# Shaping a nanobody against a DNA repair methyltransferase

The target is methylated-DNA--protein-cysteine methyltransferase from bacteria.

Target sequence: MPHFNSELFRQEVINIVSQIPRGRVLTYGQIARLAGHPLHARHVGNALHGLSDEAIPCHRVVNSAGRLAPNWPEQRQLLESEGVLFKPNGNVDLKQAQWEITAFSEP

Starting nanobody, numbered sequentially along the chain: EVQLVESGGGLVQAGGSLRLFCAASGFFSDKLGIAWLRQAPGKRREWVAYISSDGSAKYADSVRDRFTISRDNAKNTVSLQMNSLKPEDTAIYFCAAAYRINLGGGRYRALFAHWGQGTQVTVSS

Every structure and effect described here is a model's prediction, and none has been checked by experiment.

## The CDR3 loop and its surroundings

The first mutant combines Y99→L and A110→L in the nanobody's CDR3. Y99 lies against target Q19 and hydrogen-bonds to it, while A110 touches target F104 and pairs with it backbone to backbone. Predicted affinity increases sharply, making this the current lead. L99 rests on target N15 and I16, and L110 keeps the backbone bond. Leucine may suit that partly nonpolar helix surface better than tyrosine, though either mutation could be responsible.

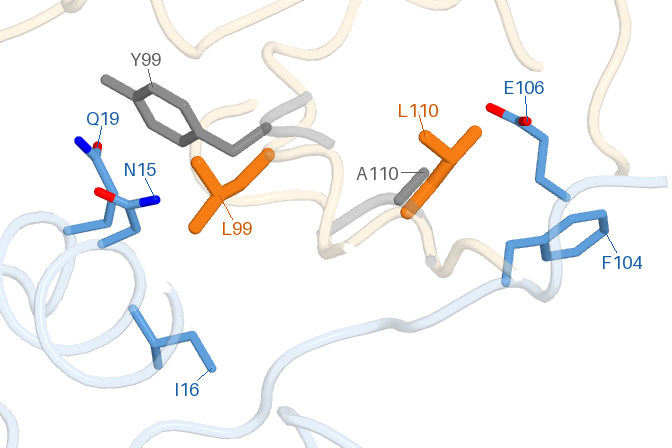
Y99→L and A110→L, with old side chains in gray, new ones in orange, and target N15, I16, Q19, F104 and E106 in blue. In every panel, a dashed line is a polar contact in that particular model; the discussion ignores those that don't recur across predictions.

Next come N102→K and Y108→F. N102 touches target L8 and bonds through its backbone to target E12; Y108 lies against target E106 and pairs with its backbone. Predicted affinity decreases, so the current lead stays. Both replacements preserve those contacts, leaving no clear explanation for the loss.

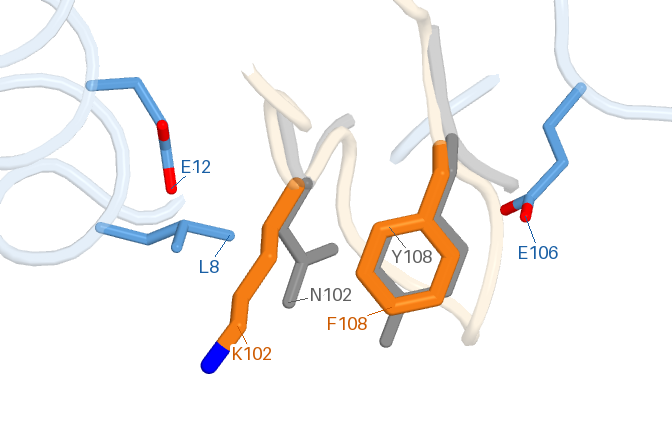
N102→K and Y108→F beside target L8, E12 and E106.

L32→Y changes a CDR1 residue that touches target Q19. It comes with F112→H, at a ring that covers target T102 and F104. The result is a decrease in predicted affinity. Y32 adds a hydrogen bond to target Q19, while H112 keeps its backbone bond to target T102 but no longer packs against that residue. The added bond may bring little, since polar groups must give up water to meet each other.

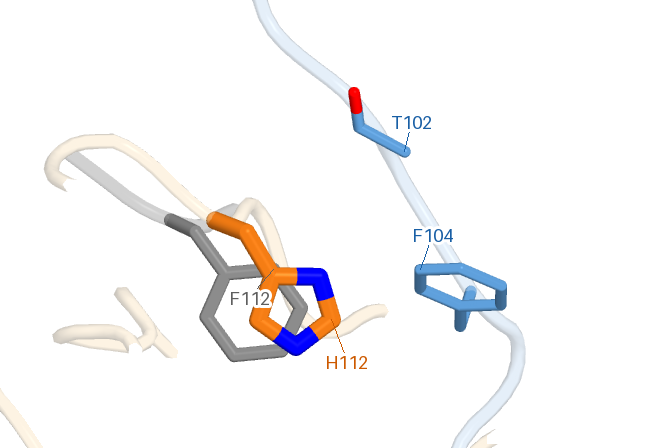
F112→H next to target T102 and F104.

The nanobody's I101 sits against target E12 and I16, and its A113 against target Q19 and W99. With I101→N and A113→G, predicted affinity decreases steeply. Both new residues only graze the target, the nanobody shifts position, and its L99 leaves target N15 and I16. Removing nonpolar surface at two sites probably unseats the loop.

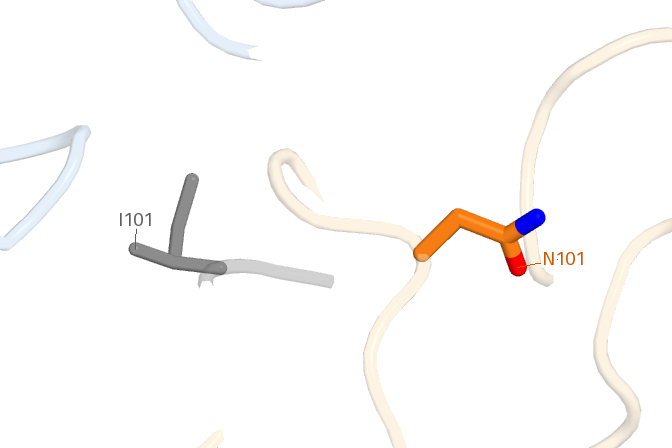
I101→N, with the previous binder overlaid on the new pose and no target residue near enough to draw.

L99→T and L103→I replace two leucines, the first touching target N15 and I16 and the second target A35. This mutant's predicted affinity decreases. T99 contacts and hydrogen-bonds to target Q19, much as the starting tyrosine did. I103 touches target A35 and G36 and makes a backbone hydrogen bond to target H37. Losing the leucine's packing at 99 plausibly outweighs these additions.

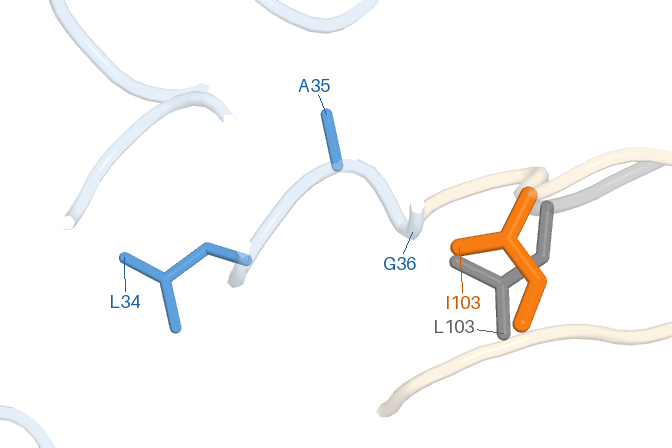
L103→I alongside target L34, A35 and G36.

## The far end of CDR3 and the target's strand

L103→I appears again, now with A113→L. In the current lead, L103 touches target A35, and A113 touches target Q19 and W99. Predicted affinity increases, and both mutations are carried forward. I103 again reaches target G36 and H37, while L113 keeps the alanine's partners and adds target I101. The larger side chain likely fills a nonpolar space more completely, although its contribution cannot be separated from that of I103.

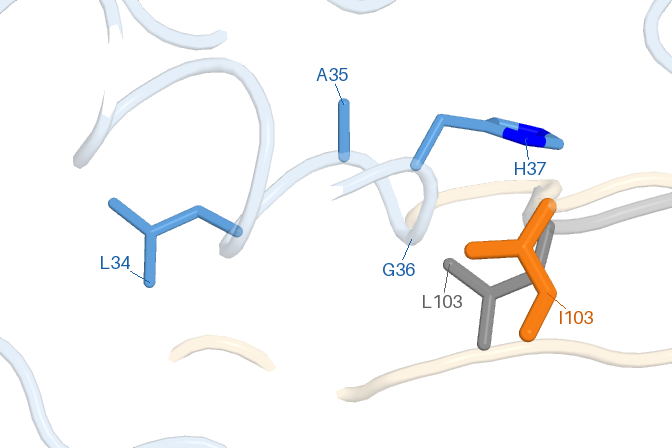
L103→I with target L34, A35, G36 and H37.

F28→T alters a CDR1 residue with no lasting target contact, and F112→A removes the ring lying on target T102 and F104. The pair increases predicted affinity and joins the current lead. A112 retains the backbone bond to target T102, nanobody W115 now rests on target F104, and nanobody L32 touches target Q19. A smaller residue at 112 may let the framework tryptophan settle against the strand, but an indirect effect of T28 is also possible.

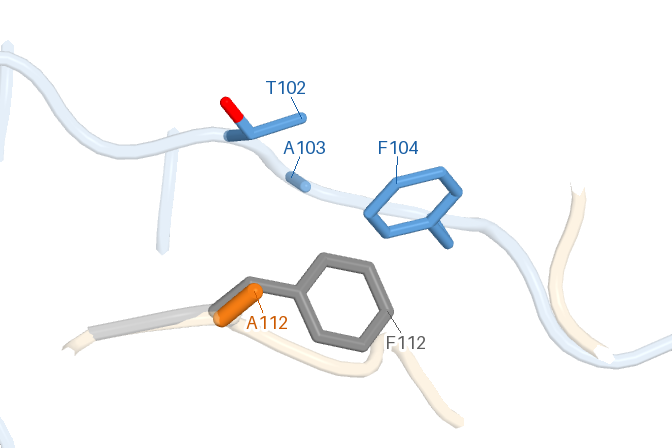
F112→A against target T102, A103 and F104.

L111→Y and L113→R act on two nearby leucines. L111 contacts target I16, L34 and A103, and L113 contacts target Q19, W99 and I101. A large decrease in predicted affinity follows. Y111 hydrogen-bonds to the backbone of target L34 but loses target I16. R113 gives up the leucine's contacts and brings its positive charge near target R24. Charge repulsion and crowding by the larger side chains are both plausible costs.

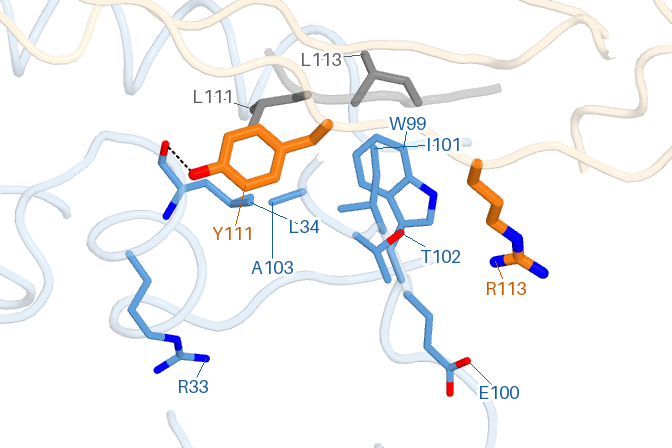
L111→Y and L113→R among target R33, L34 and the stretch from W99 to A103.

The next mutant carries L32→F, at the contact with target Q19, and A112→G, at the backbone bond to target T102. Here predicted affinity decreases. Both interactions survive, so the contacts do not reveal why. One possibility is that glycine makes the loop more flexible and so more costly to hold against the strand.

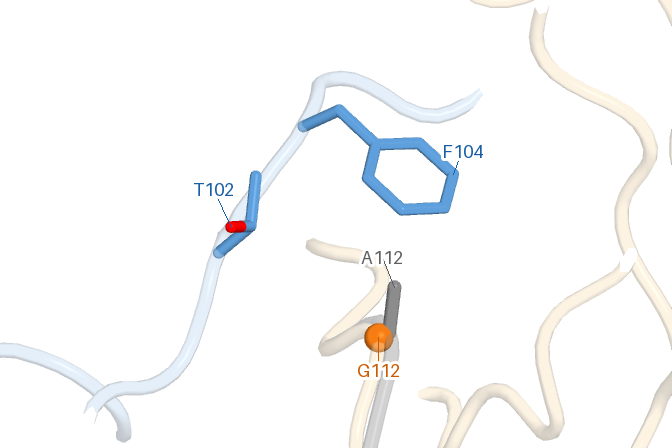
A112→G near target T102 and F104.

A112→R and L113→E put charges where alanine pairs with target T102 and leucine meets target Q19, W99 and I101. Predicted affinity decreases greatly. R112 adds a hydrogen bond to target T102 and touches target F104, but E113 holds on to target W99 alone. A carboxylate is costly to strip of water, and probably fits poorly in the space that leucine occupies.

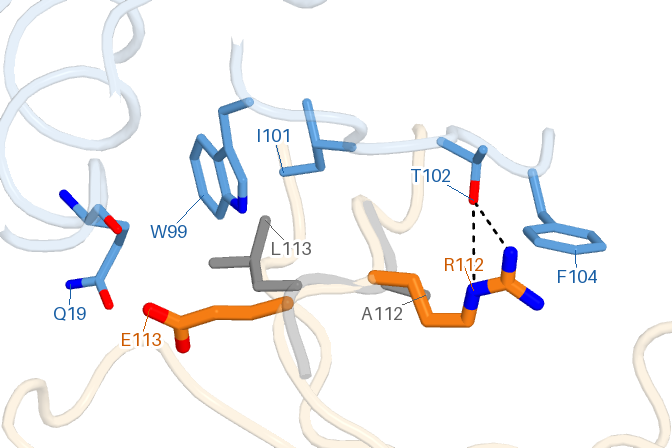
A112→R and L113→E with target Q19, W99, I101, T102 and F104.

R107→F changes a residue that only brushes target P2, while L113→H replaces the same leucine on target Q19, W99 and I101. Relative to the current lead, predicted affinity decreases. F107 is as peripheral as the arginine, and H113 retains only target W99. Lost packing at 113 is the likelier cause, consistent with the other mutants that place a polar residue there.

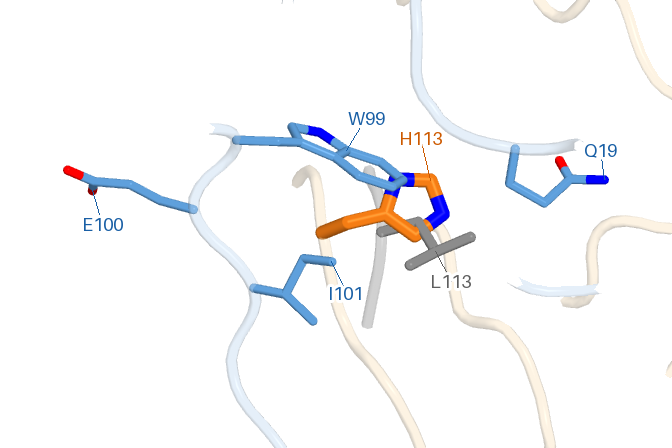
L113→H beside target Q19, W99, E100 and I101.

## The target's helices and the glutamate near its tail

Nanobody K31 makes glancing contact with target N15, and R100 forms a salt bridge with target E106. After K31→R and R100→H, predicted affinity is essentially unchanged, and neither mutation is kept. R31 gains a salt bridge to target E12 and leans on target N15, while H100 meets target E106 with a hydrogen bond. The ion pair gained may offset the one lost.

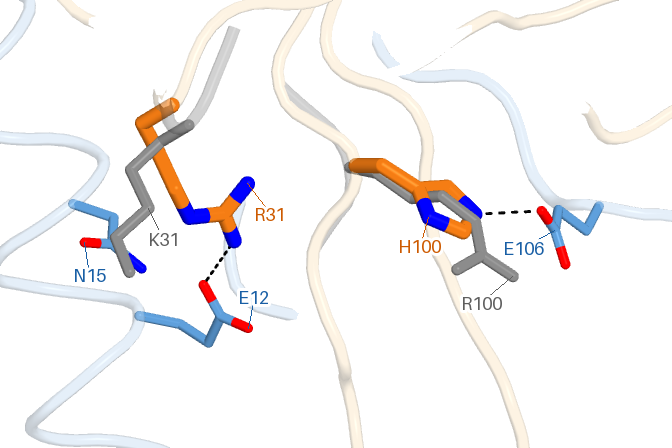
K31→R and R100→H with target E12, N15 and E106.

L32→W enlarges the residue on target Q19, and I101→T shrinks the one nestled among target E12, I16 and A35. Together they decrease predicted affinity. W32 gains a hydrogen bond to target Q19, but T101 touches only target E12. As with asparagine earlier, a polar residue at 101 seems unable to replace isoleucine's hydrophobic contacts.

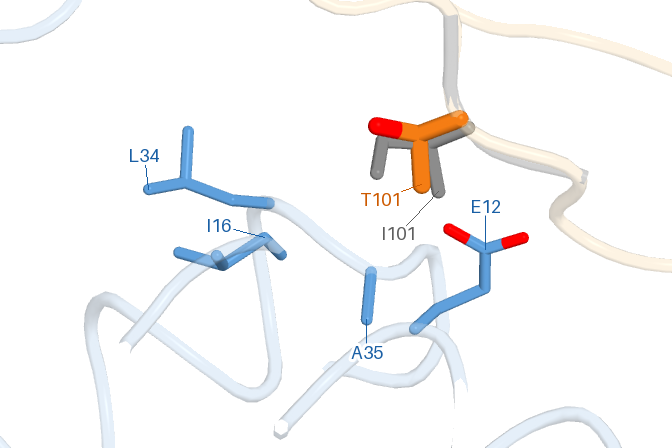
I101→T among target E12, I16, L34 and A35.

L99→S is paired with R109→Y. L99 lies on target N15 and I16; R109 hydrogen-bonds to the backbone of target R33 and touches target A103. Predicted affinity decreases for this pair. S99 bonds to target N15 without the leucine's packing, and Y109 exchanges the arginine's interactions for contact with target L34, G36 and S105. Either loss could matter, and the one at 99 echoes the threonine mutant.

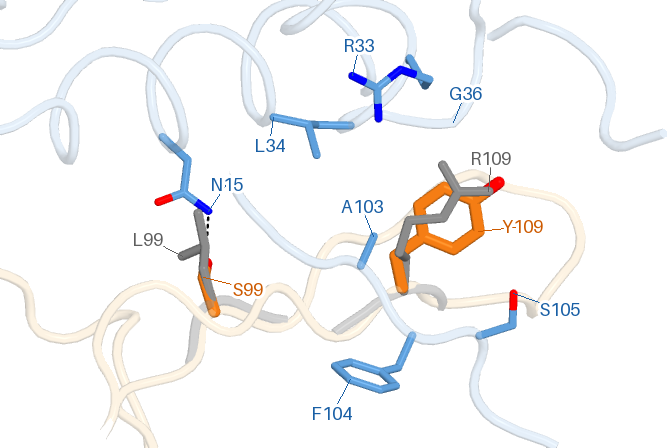
L99→S and R109→Y with target residues including N15, R33, L34, G36, A103 and S105.

N102→P and R109→L alter the asparagine that touches target L8 and bonds to target E12, and the arginine that reaches target R33 and A103. The model gives a decrease in predicted affinity. Both new residues merely skim the target, and nanobody I101 loses target I16. Proline has no backbone NH and leucine has no side-chain donor, which could account for the missing hydrogen bonds.

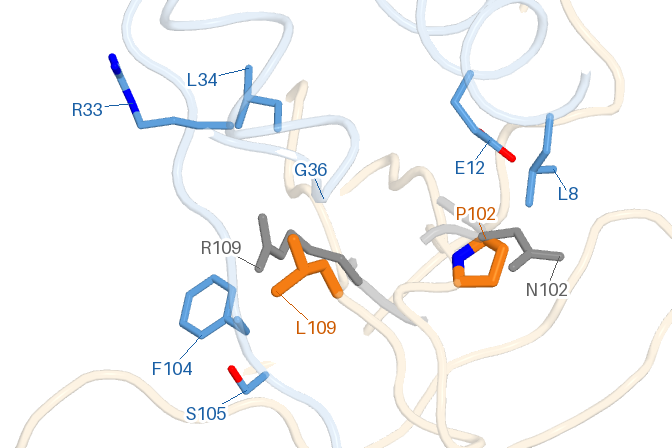
N102→P and R109→L near target L8, E12, R33, L34, G36, F104 and S105.

R100→F and Y108→P both involve target E106, which forms a salt bridge with R100 and a backbone pairing with Y108. Predicted affinity decreases by a wide margin. Both interactions vanish, as does the bond from nanobody N102 to target E12. Phenylalanine cannot balance the charge and proline is poorly suited to strand pairing, so the damage probably spreads along the loop.

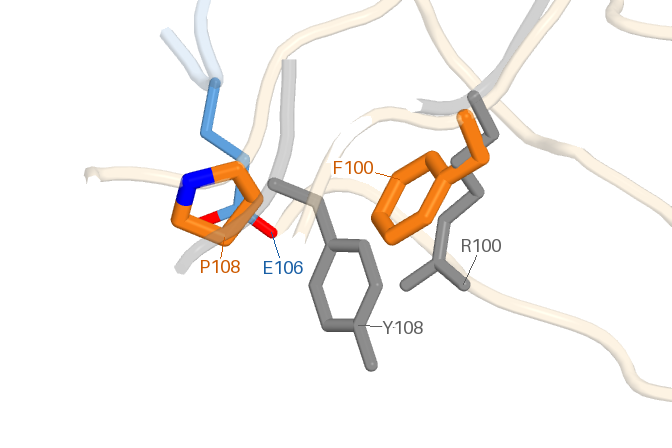
R100→F and Y108→P around target E106.

I101→R and L113→Q replace the isoleucine on target E12, I16 and A35 and the leucine on target Q19, W99 and I101. Predicted affinity decreases sharply. The model cannot place this mutant reliably, so there are no new contacts to interpret. The loss of two hydrophobic anchors would fit the earlier results at these positions.

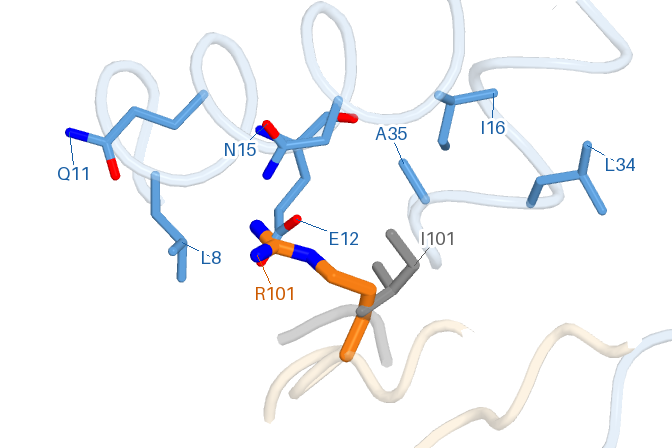
I101→R, with the mutant overlaid on the earlier design's pose, near target L8, Q11, E12, N15, I16, L34 and A35.

## The interface as a whole

The best design carries F28→T, Y99→L, L103→I, A110→L, F112→A and A113→L. Its predicted affinity is far higher than that of the starting nanobody, and its interface is modelled with confidence.

Its sequence is: EVQLVESGGGLVQAGGSLRLFCAASGFTSDKLGIAWLRQAPGKRREWVAYISSDGSAKYADSVRDRFTISRDNAKNTVSLQMNSLKPEDTAIYFCAAALRINIGGGRYRLLALHWGQGTQVTVSS

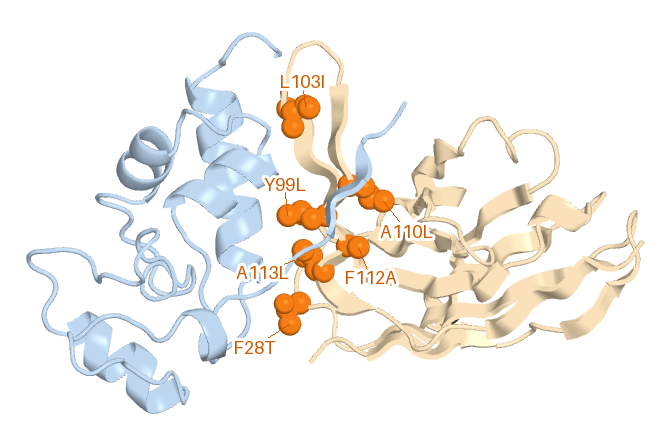
The final complex, with the target in pale blue, the nanobody in pale orange, and side chains that differ from the start as orange spheres.

The predictions favor a CDR3 that sets aliphatic side chains against the target's helices and nearby loops. Nanobody L99, I101 and L111 gather around target I16, I103 lies by target G36, and L113 fits against target Q19, W99 and I101. Because the mutations come in pairs, each position's preference is an inference, best supported at 99, 101 and 113, where different polar replacements repeatedly accompany lower predicted affinity.

They also favor backbone pairing, from nanobody positions 108, 110 and 112 to target E106, F104 and T102 respectively. Alanine appears to suit 112, leaving framework W115 to cover the strand. Around this core, nanobody R100 supplies a positive charge for target E106, R109 a hydrogen-bond donor for the backbone of target R33, and N102 a backbone bond to target E12.

The changes to avoid, by these predictions, are polar or charged residues at the nanobody's aliphatic anchors, proline at 102 or 108, and glycine at 112 or 113. Aromatic replacements for its L32 show no benefit in the combinations tried, and a new hydrogen bond is generally not expected to repay the loss of hydrophobic packing on this surface.